# Mutating a nanobody against a WGR domain-containing protein

The target is a WGR domain-containing protein from unclassified Hyphomicrobiales.

Target sequence: MADEFVIESRTANTIKVRHLAHGHRYTFHVKTEASRRILRVGLGQRNRKASLPITAFETAARTFAEREARKAGLID

Starting nanobody (VHH), numbered sequentially along the chain: QVQLVESGGGLVQAGGSLRLSCAASGRTSSISIMGWFRQAPGKEREIVGAIDLDDGDTYYADSVRGRVTISRDYAQNTVYLQMNSLKPEDTAVYYCAAERESGEYSDVFGIDMDYWGQGTQVTVSS

Co-folded model of the target and the binder:
């Protein structure tokens, strides 16, 4: 399944991704919780011109960000 | 349990400036986003702007863009709303709101913030 996200930026503590077709931007922050590193939701930036709301791709954005963060060694 | 307390509201003449403050207290470590909303008489509550407390990114509604700035105190869970070039149309009760880290995405443009302050009146006279 190729949901169409790209990484717009990645730091040690933050991953920002953009939905290619609808242009919404999703922010996730690396947090340590109960001795493990996880992603927590940050402030998103909706594309006002998109036909679907920013919440429509939330789960897919999280799944993509988690996969990329794990590959980069940012979360467990 | 998080408490939000707004301050800085009042009467100001059109063209003037005002700075609102929102202090968060209690279990604030889980707060990730803080925002400002306003409600004029007879109108729906609307977002003014928001700030991500982890990276400092901000959002501003089109109706106020270019006239407001949201900033934060690095050492405190306190955010400010600086409003300039005020117009009579900015007259409203201004609310501070906060969203906790939940692991689920939420649209900051919604009305479902987890915590809300009591509101502070801003009145802009012509």
């Amino acid at each position: 399944m190729a949901d169409e996200f790209v990484i717009e930026s990645r730091t040690a503590n933050t991953i920002k991704v953009r939905h290619l077709a609808h242009g919404h931007r999703y922010t996730f922050h690396v947090k340590t919780e109960a001795s493990r590193r996880i992603l927590r939701v940050g402030l998103g930036q909706r594309n006002r011109k998109a036909s679907l709301p920013i919440t429509a791709f939330e789960t897919a954005a999280r799944t993509f960000a988690e996969r990329e963060a794990r590959k980069a060694g940012l979360i467990d | 349990q998080v408490q939000l307390v707004e301050s800085g509201g009042g009467l100001v003449q059109a063209g003037g400036s005002l700075r609102l403050s929102c202090a968060a207290s209690g279990r604030t470590s889980s707060i990730s986003i803080m925002g400002w909303f306003r409600q004029a008489p007879g109108k729906e509550r609307e977002i003014v702007g928001a700030i991500d407390l982890d990276d400092g990114d901000t959002y501003y509604a089109d109706s106020v863009r270019g006239r407001v700035t949201i900033s934060r105190d690095y050492a405190q869970n306190t955010v400010y709303l600086q409003m300039n070039s005020l117009k009579p149309e900015d007259t409203a009760v201004y609310y501070c709101a906060a969203e906790r880290e939940s692991g689920e995405y939420s649209d900051v443009f919604g009305i479902d913030m987890d915590y809300w302050g009591q509101g502070t009146q801003v009145t802009v006279s012509s």

All structures and binding changes here are computed predictions, not measurements.

## 1. T58G

T58G — predicted call: no real difference. In the binder's CDR2, T58 only grazes target L43 and Q45. Glycine gains a backbone hydrogen bond to Q45, while elsewhere binder E101 comes near the like-charged target E33. The threonine side chain seems to contribute little, and the starting design remains the parent.

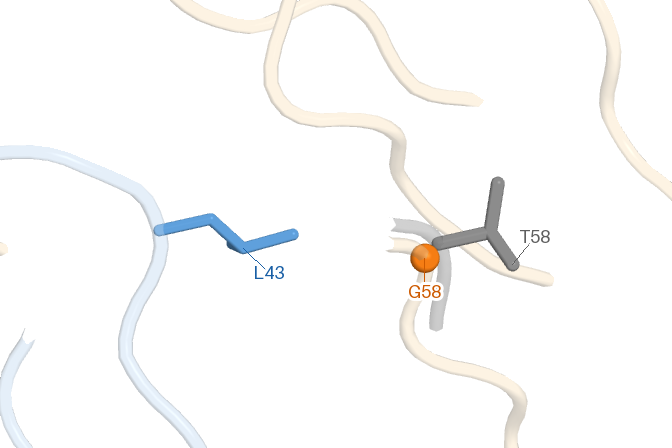
T58G beside target L43, with the old side chain in gray, the new residue in orange and the target in blue. Only one of the repeated predictions is pictured each time, with dashes for its possible hydrogen bonds; some don't hold up in repeat predictions, and the text doesn't count them.

## 2. Y105W

Relative to the parent, Y105W probably binds about the same. In CDR3, Y105 rests against target Y26, F28, V41, G44 and E58, with hydrogen bonds to E58 and the G44 backbone. Tryptophan loses Y26, F28 and the G44 bond, but keeps the other packing and hydrogen-bonds to E58. Another large aromatic appears acceptable, though it is not adopted.

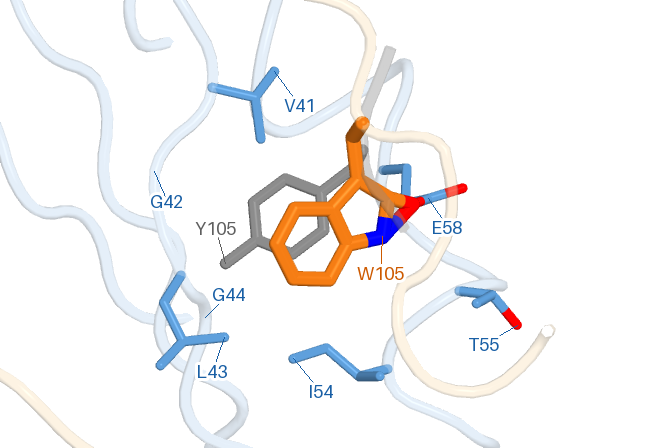
Y105W among target V41, G44, I54 and E58.

## 3. I33R

Here's what I33R does to this binder: it sharply lowers predicted affinity. I33, in CDR1, makes a hydrophobic contact with target L43. The arginine variant cannot be placed reliably on the target, plausibly because a long, charged side chain fits poorly against leucine. I33 stays.

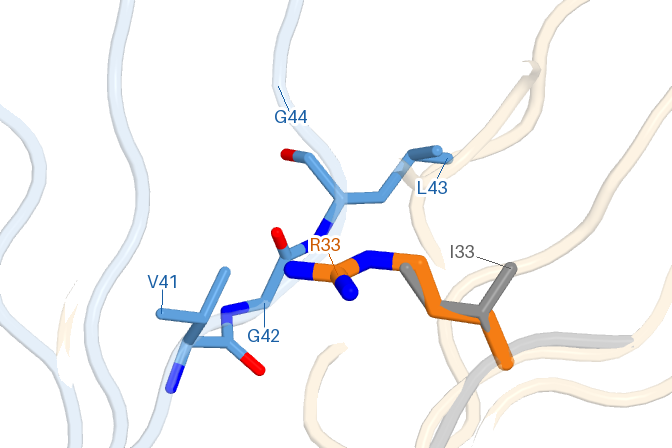
I33R laid onto the parent's pose, near target V41, G42, L43 and G44.

## 4. D55G

D55G — predicted call: far worse. D55, in CDR2, forms a salt bridge with target K16 and lies against H29. With glycine, no dependable binding arrangement emerges. The mutation removes both charge and packing and may loosen the loop, so this trial alone cannot separate the causes. The parent is unchanged.

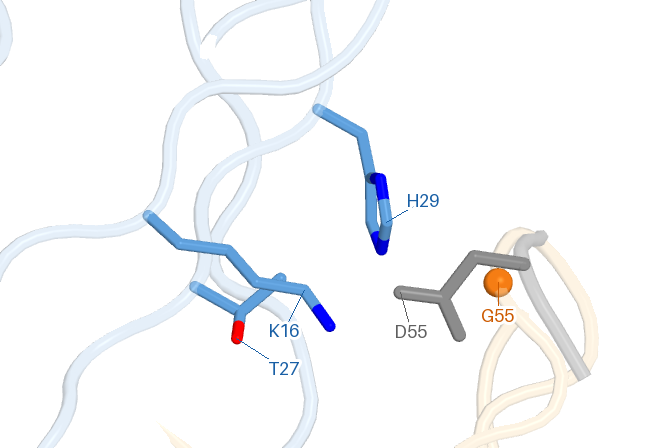
D55G with target K16, T27 and H29.

## 5. V108M

Relative to the parent, V108M is predicted to bind better. Both valine and methionine at this CDR3 position contact target L43. The longer, more flexible methionine may fit the leucine more snugly, although the contacts alone do not explain the gain. Binder E101 also moves near the like-charged target E33. V108M is carried forward in the new parent.

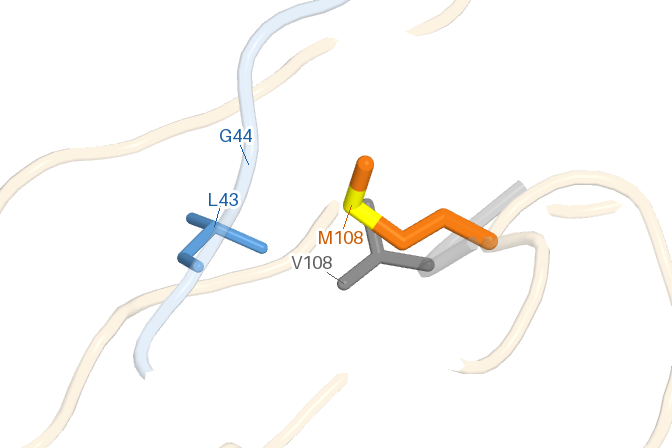
V108M next to target L43 and G44.

## 6. D52N

Here's what D52N does: it greatly lowers modelled affinity. In CDR2, D52 sits against target H29 and L43, hydrogen-bonding to the histidine and to the leucine's backbone. Asparagine is nearly the same size, yet its complex is too uncertain to interpret. This suggests that the site needs the negative charge, or both carboxylate oxygens as acceptors. D52 is retained.

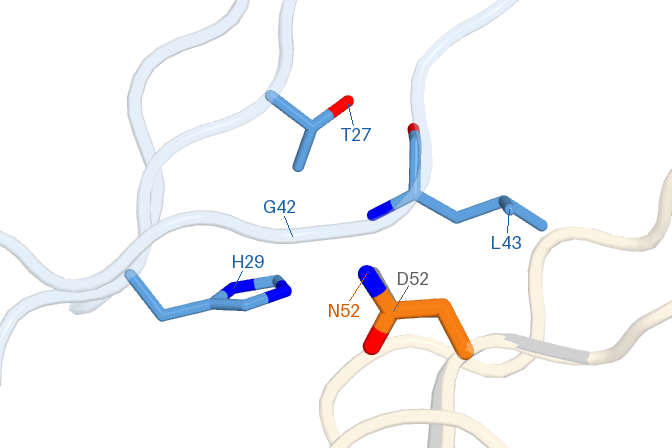
D52N laid onto the parent's pose, near target T27, H29, G42 and L43.

## 7. D54N

D54N — computed call: worse. This CDR2 residue still touches target H29, but its salt bridge with target K31 becomes a hydrogen bond. Binder Y105 also loses a hydrogen bond that it makes to the target T27 backbone in the parent. A neutral amide is probably a weaker partner for lysine, and the mutation is dropped.

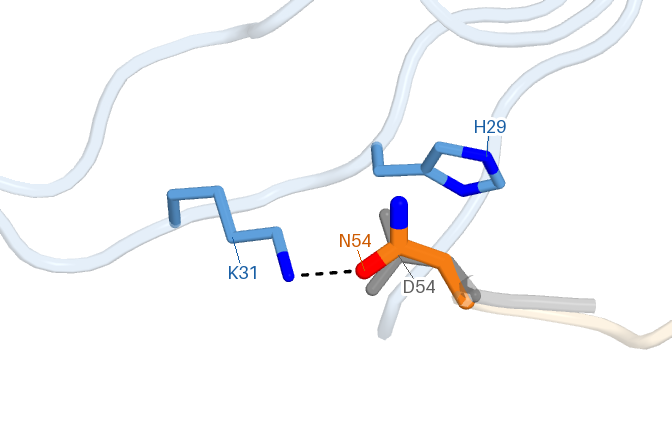
D54N beside target H29 and K31.

## 8. G103V

Relative to the parent, G103V is expected to bind better. The parent's G103, in CDR3, only brushes target V41 and R62. Valine settles against target R40, and its backbone hydrogen-bonds to R62. It may use the nonpolar stretch of the R40 side chain while also stiffening the loop. The parent now carries both V108M and G103V.

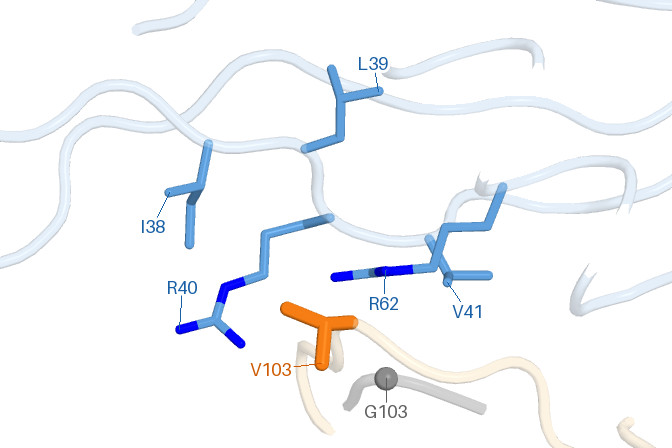
G103V with target I38, L39, R40, V41 and R62.

## 9. S102D

Here's what S102D does: it lowers predicted affinity steeply. S102, in CDR3, pairs with target V41 through a hydrogen bond between their backbones. Aspartate loses that bond and puts a negative charge near target E33, while binder R65 approaches the positive target R48. Lost pairing and repulsion may both contribute. The parent keeps serine.

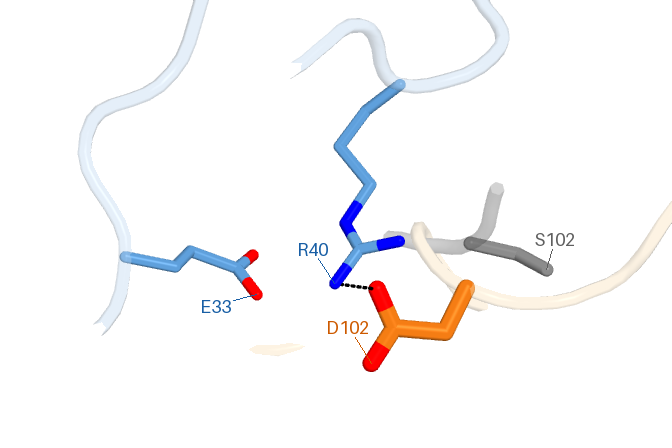
S102D near target E33 and R40.

## 10. D55N

D55N — predicted call: far worse. Asparagine preserves this CDR2 position's contact with target H29 but loses the salt bridge with target K16. Together with D55G, this points to the charge as the important feature, since a neutral side chain of similar shape is not enough. D55 stays.

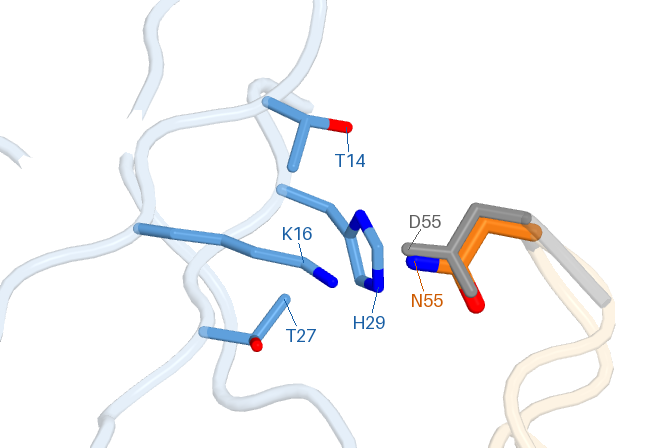
D55N with target T14, K16, T27 and H29.

## 11. S102V

Relative to the parent, S102V is predicted to bind far worse. Valine makes a packing contact with target V41, but the backbone hydrogen bond from this CDR3 position disappears, and binder R65 again nears target R48. Valine is neutral, so added charge cannot be the only problem at this position. Lost backbone pairing, shared with S102D, is a likelier cause. The mutation is discarded.

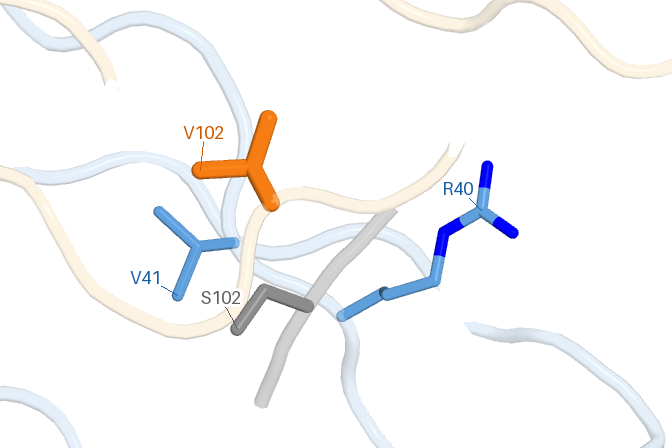
S102V beside target R40 and V41.

## 12. Y59R

Here's what Y59R does: it lowers computed affinity. In CDR2, Y59 lies along target Q45 and R46 and hydrogen-bonds to R46. Arginine instead contacts L43 and Q45 and bonds to Q45, while binder T58 loses its backbone bond to that residue. A positive side chain may be unwelcome so near target R46 and R48. Y59 is kept.

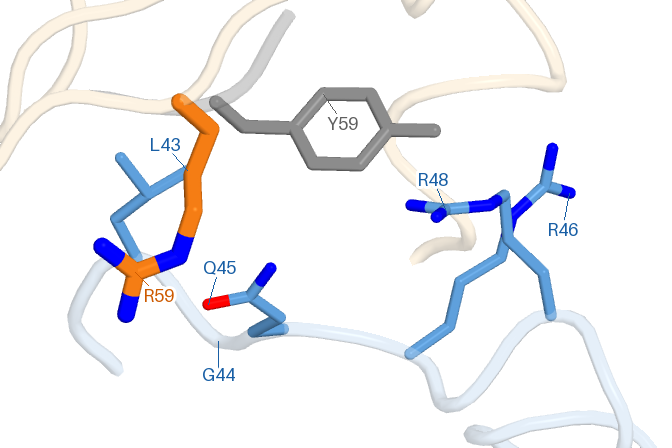
Y59R alongside target L43, Q45, R46 and R48.

## 13. S102K

S102K — modelled call: far worse. Where serine supports the CDR3 backbone bond to target V41, lysine gives no trustworthy placement of the binder. Acidic, hydrophobic and basic replacements all fare badly here. Each is larger than serine, which suggests that the pairing needs a small residue. The parent stands.

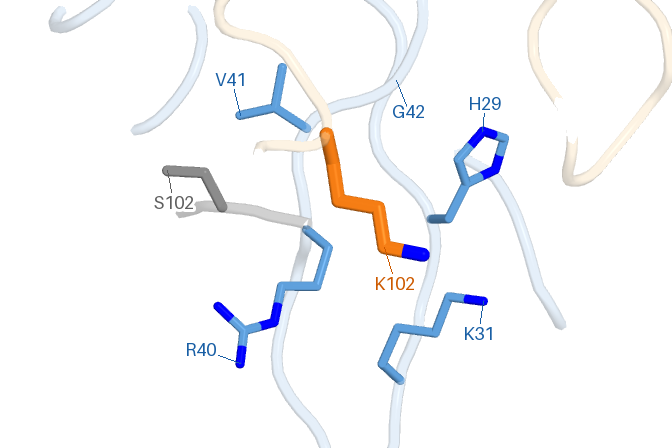
S102K laid onto the parent's pose, near target H29, K31, R40 and V41.

## 14. Y105L

Relative to the parent, Y105L is expected to bind much more weakly. In this parent, the CDR3 tyrosine nestles against target Y26, F28, V41 and E58 and hydrogen-bonds to the T27 backbone. Leucine picks up target I54 but loses F28 and the hydrogen bond. Given the earlier tolerance of tryptophan, the site seems to favor a broad ring with a polar group over hydrophobicity alone. Y105 stays.

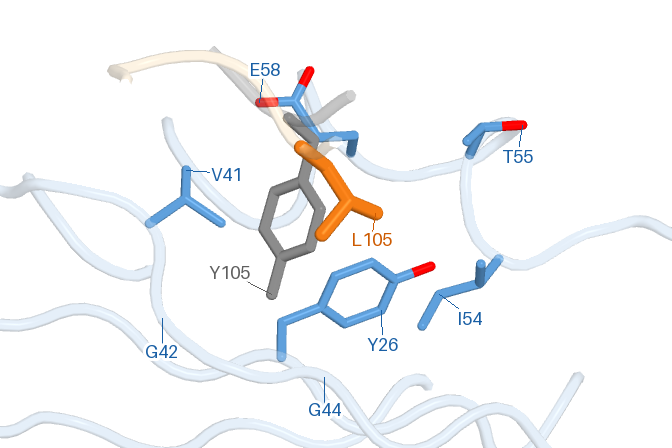
Y105L among target Y26, V41, I54 and E58.

## 15. E104L

Here's what E104L does: it cuts predicted affinity severely. E104, in CDR3, has only a glancing contact with target V41, whereas leucine presses against V41 and E58. However, binder E101 loses its salt bridge with target K31, and binder T58 and S102 lose their backbone bonds to target Q45 and V41, respectively. The new packing appears to shift the binder at the expense of these polar contacts, and it is not adopted.

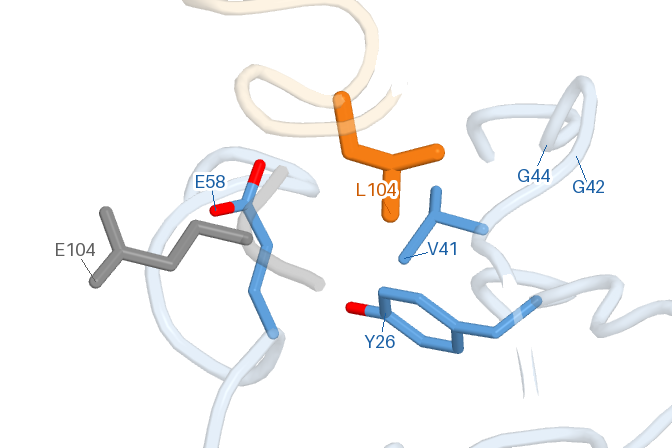
E104L with the parent laid onto the new pose, near target Y26, V41 and E58.

## 16. Y105G

Y105G — predicted call: far worse. Without the ring, this CDR3 position gives up target Y26, F28, E58 and the T27 backbone bond, and scarcely reaches V41. Binder A50 and F109 also lose contact with target L43 and R46, respectively, and binder R65 nears target R48. A new backbone bond from binder E101 to target R40 evidently cannot compensate. The parent is unchanged.

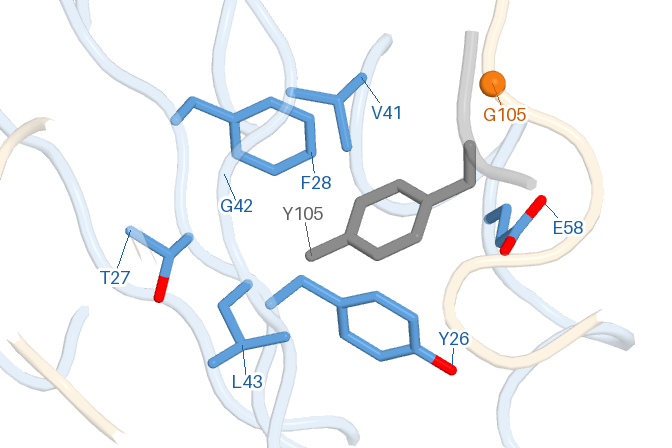
Y105G with target Y26, T27, F28, V41 and E58.

## The best design

The best design carries G103V and V108M. It is predicted to bind far better than the starting nanobody, with moderate confidence in the modelled interface.

Final sequence: QVQLVESGGGLVQAGGSLRLSCAASGRTSSISIMGWFRQAPGKEREIVGAIDLDDGDTYYADSVRGRVTISRDYAQNTVYLQMNSLKPEDTAVYYCAAERESVEYSDMFGIDMDYWGQGTQVTVSS

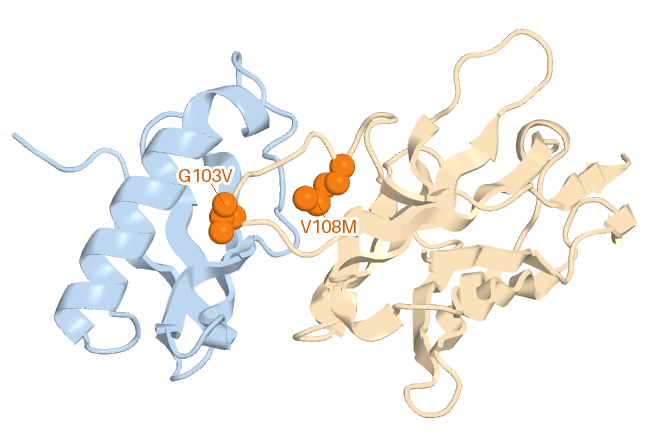
The final complex, with the target in pale blue, the binder in pale orange and the G103V and V108M side chains as orange spheres.

## What this target wants from a binder

The predictions favor an acidic CDR2 facing the target's strands. Binder D52 hydrogen-bonds to target H29 and the L43 backbone, D54 pairs with target K31, and D55 pairs with target K16. Even asparagine is costly at these positions, especially 52 and 55. Binder D57, D62 and E101 add salt bridges to target K16, R48 and K31, respectively, though no trial tests them.

Around target L43, the predictions favor nonpolar side chains, including binder I33 and M108. CDR3 does best with valine at 103 against target R40, serine at 102 for backbone pairing with target V41, and a large aromatic at 105 between target V41 and E58. Tyrosine is preferred to arginine at binder position 59, beside target R46.

The changes to avoid are neutralizing the tested CDR2 aspartates, placing arginine at binder position 33 or 59, enlarging S102, removing the ring at 105, and gaining hydrophobic contact at the cost of existing polar bonds, as E104L does.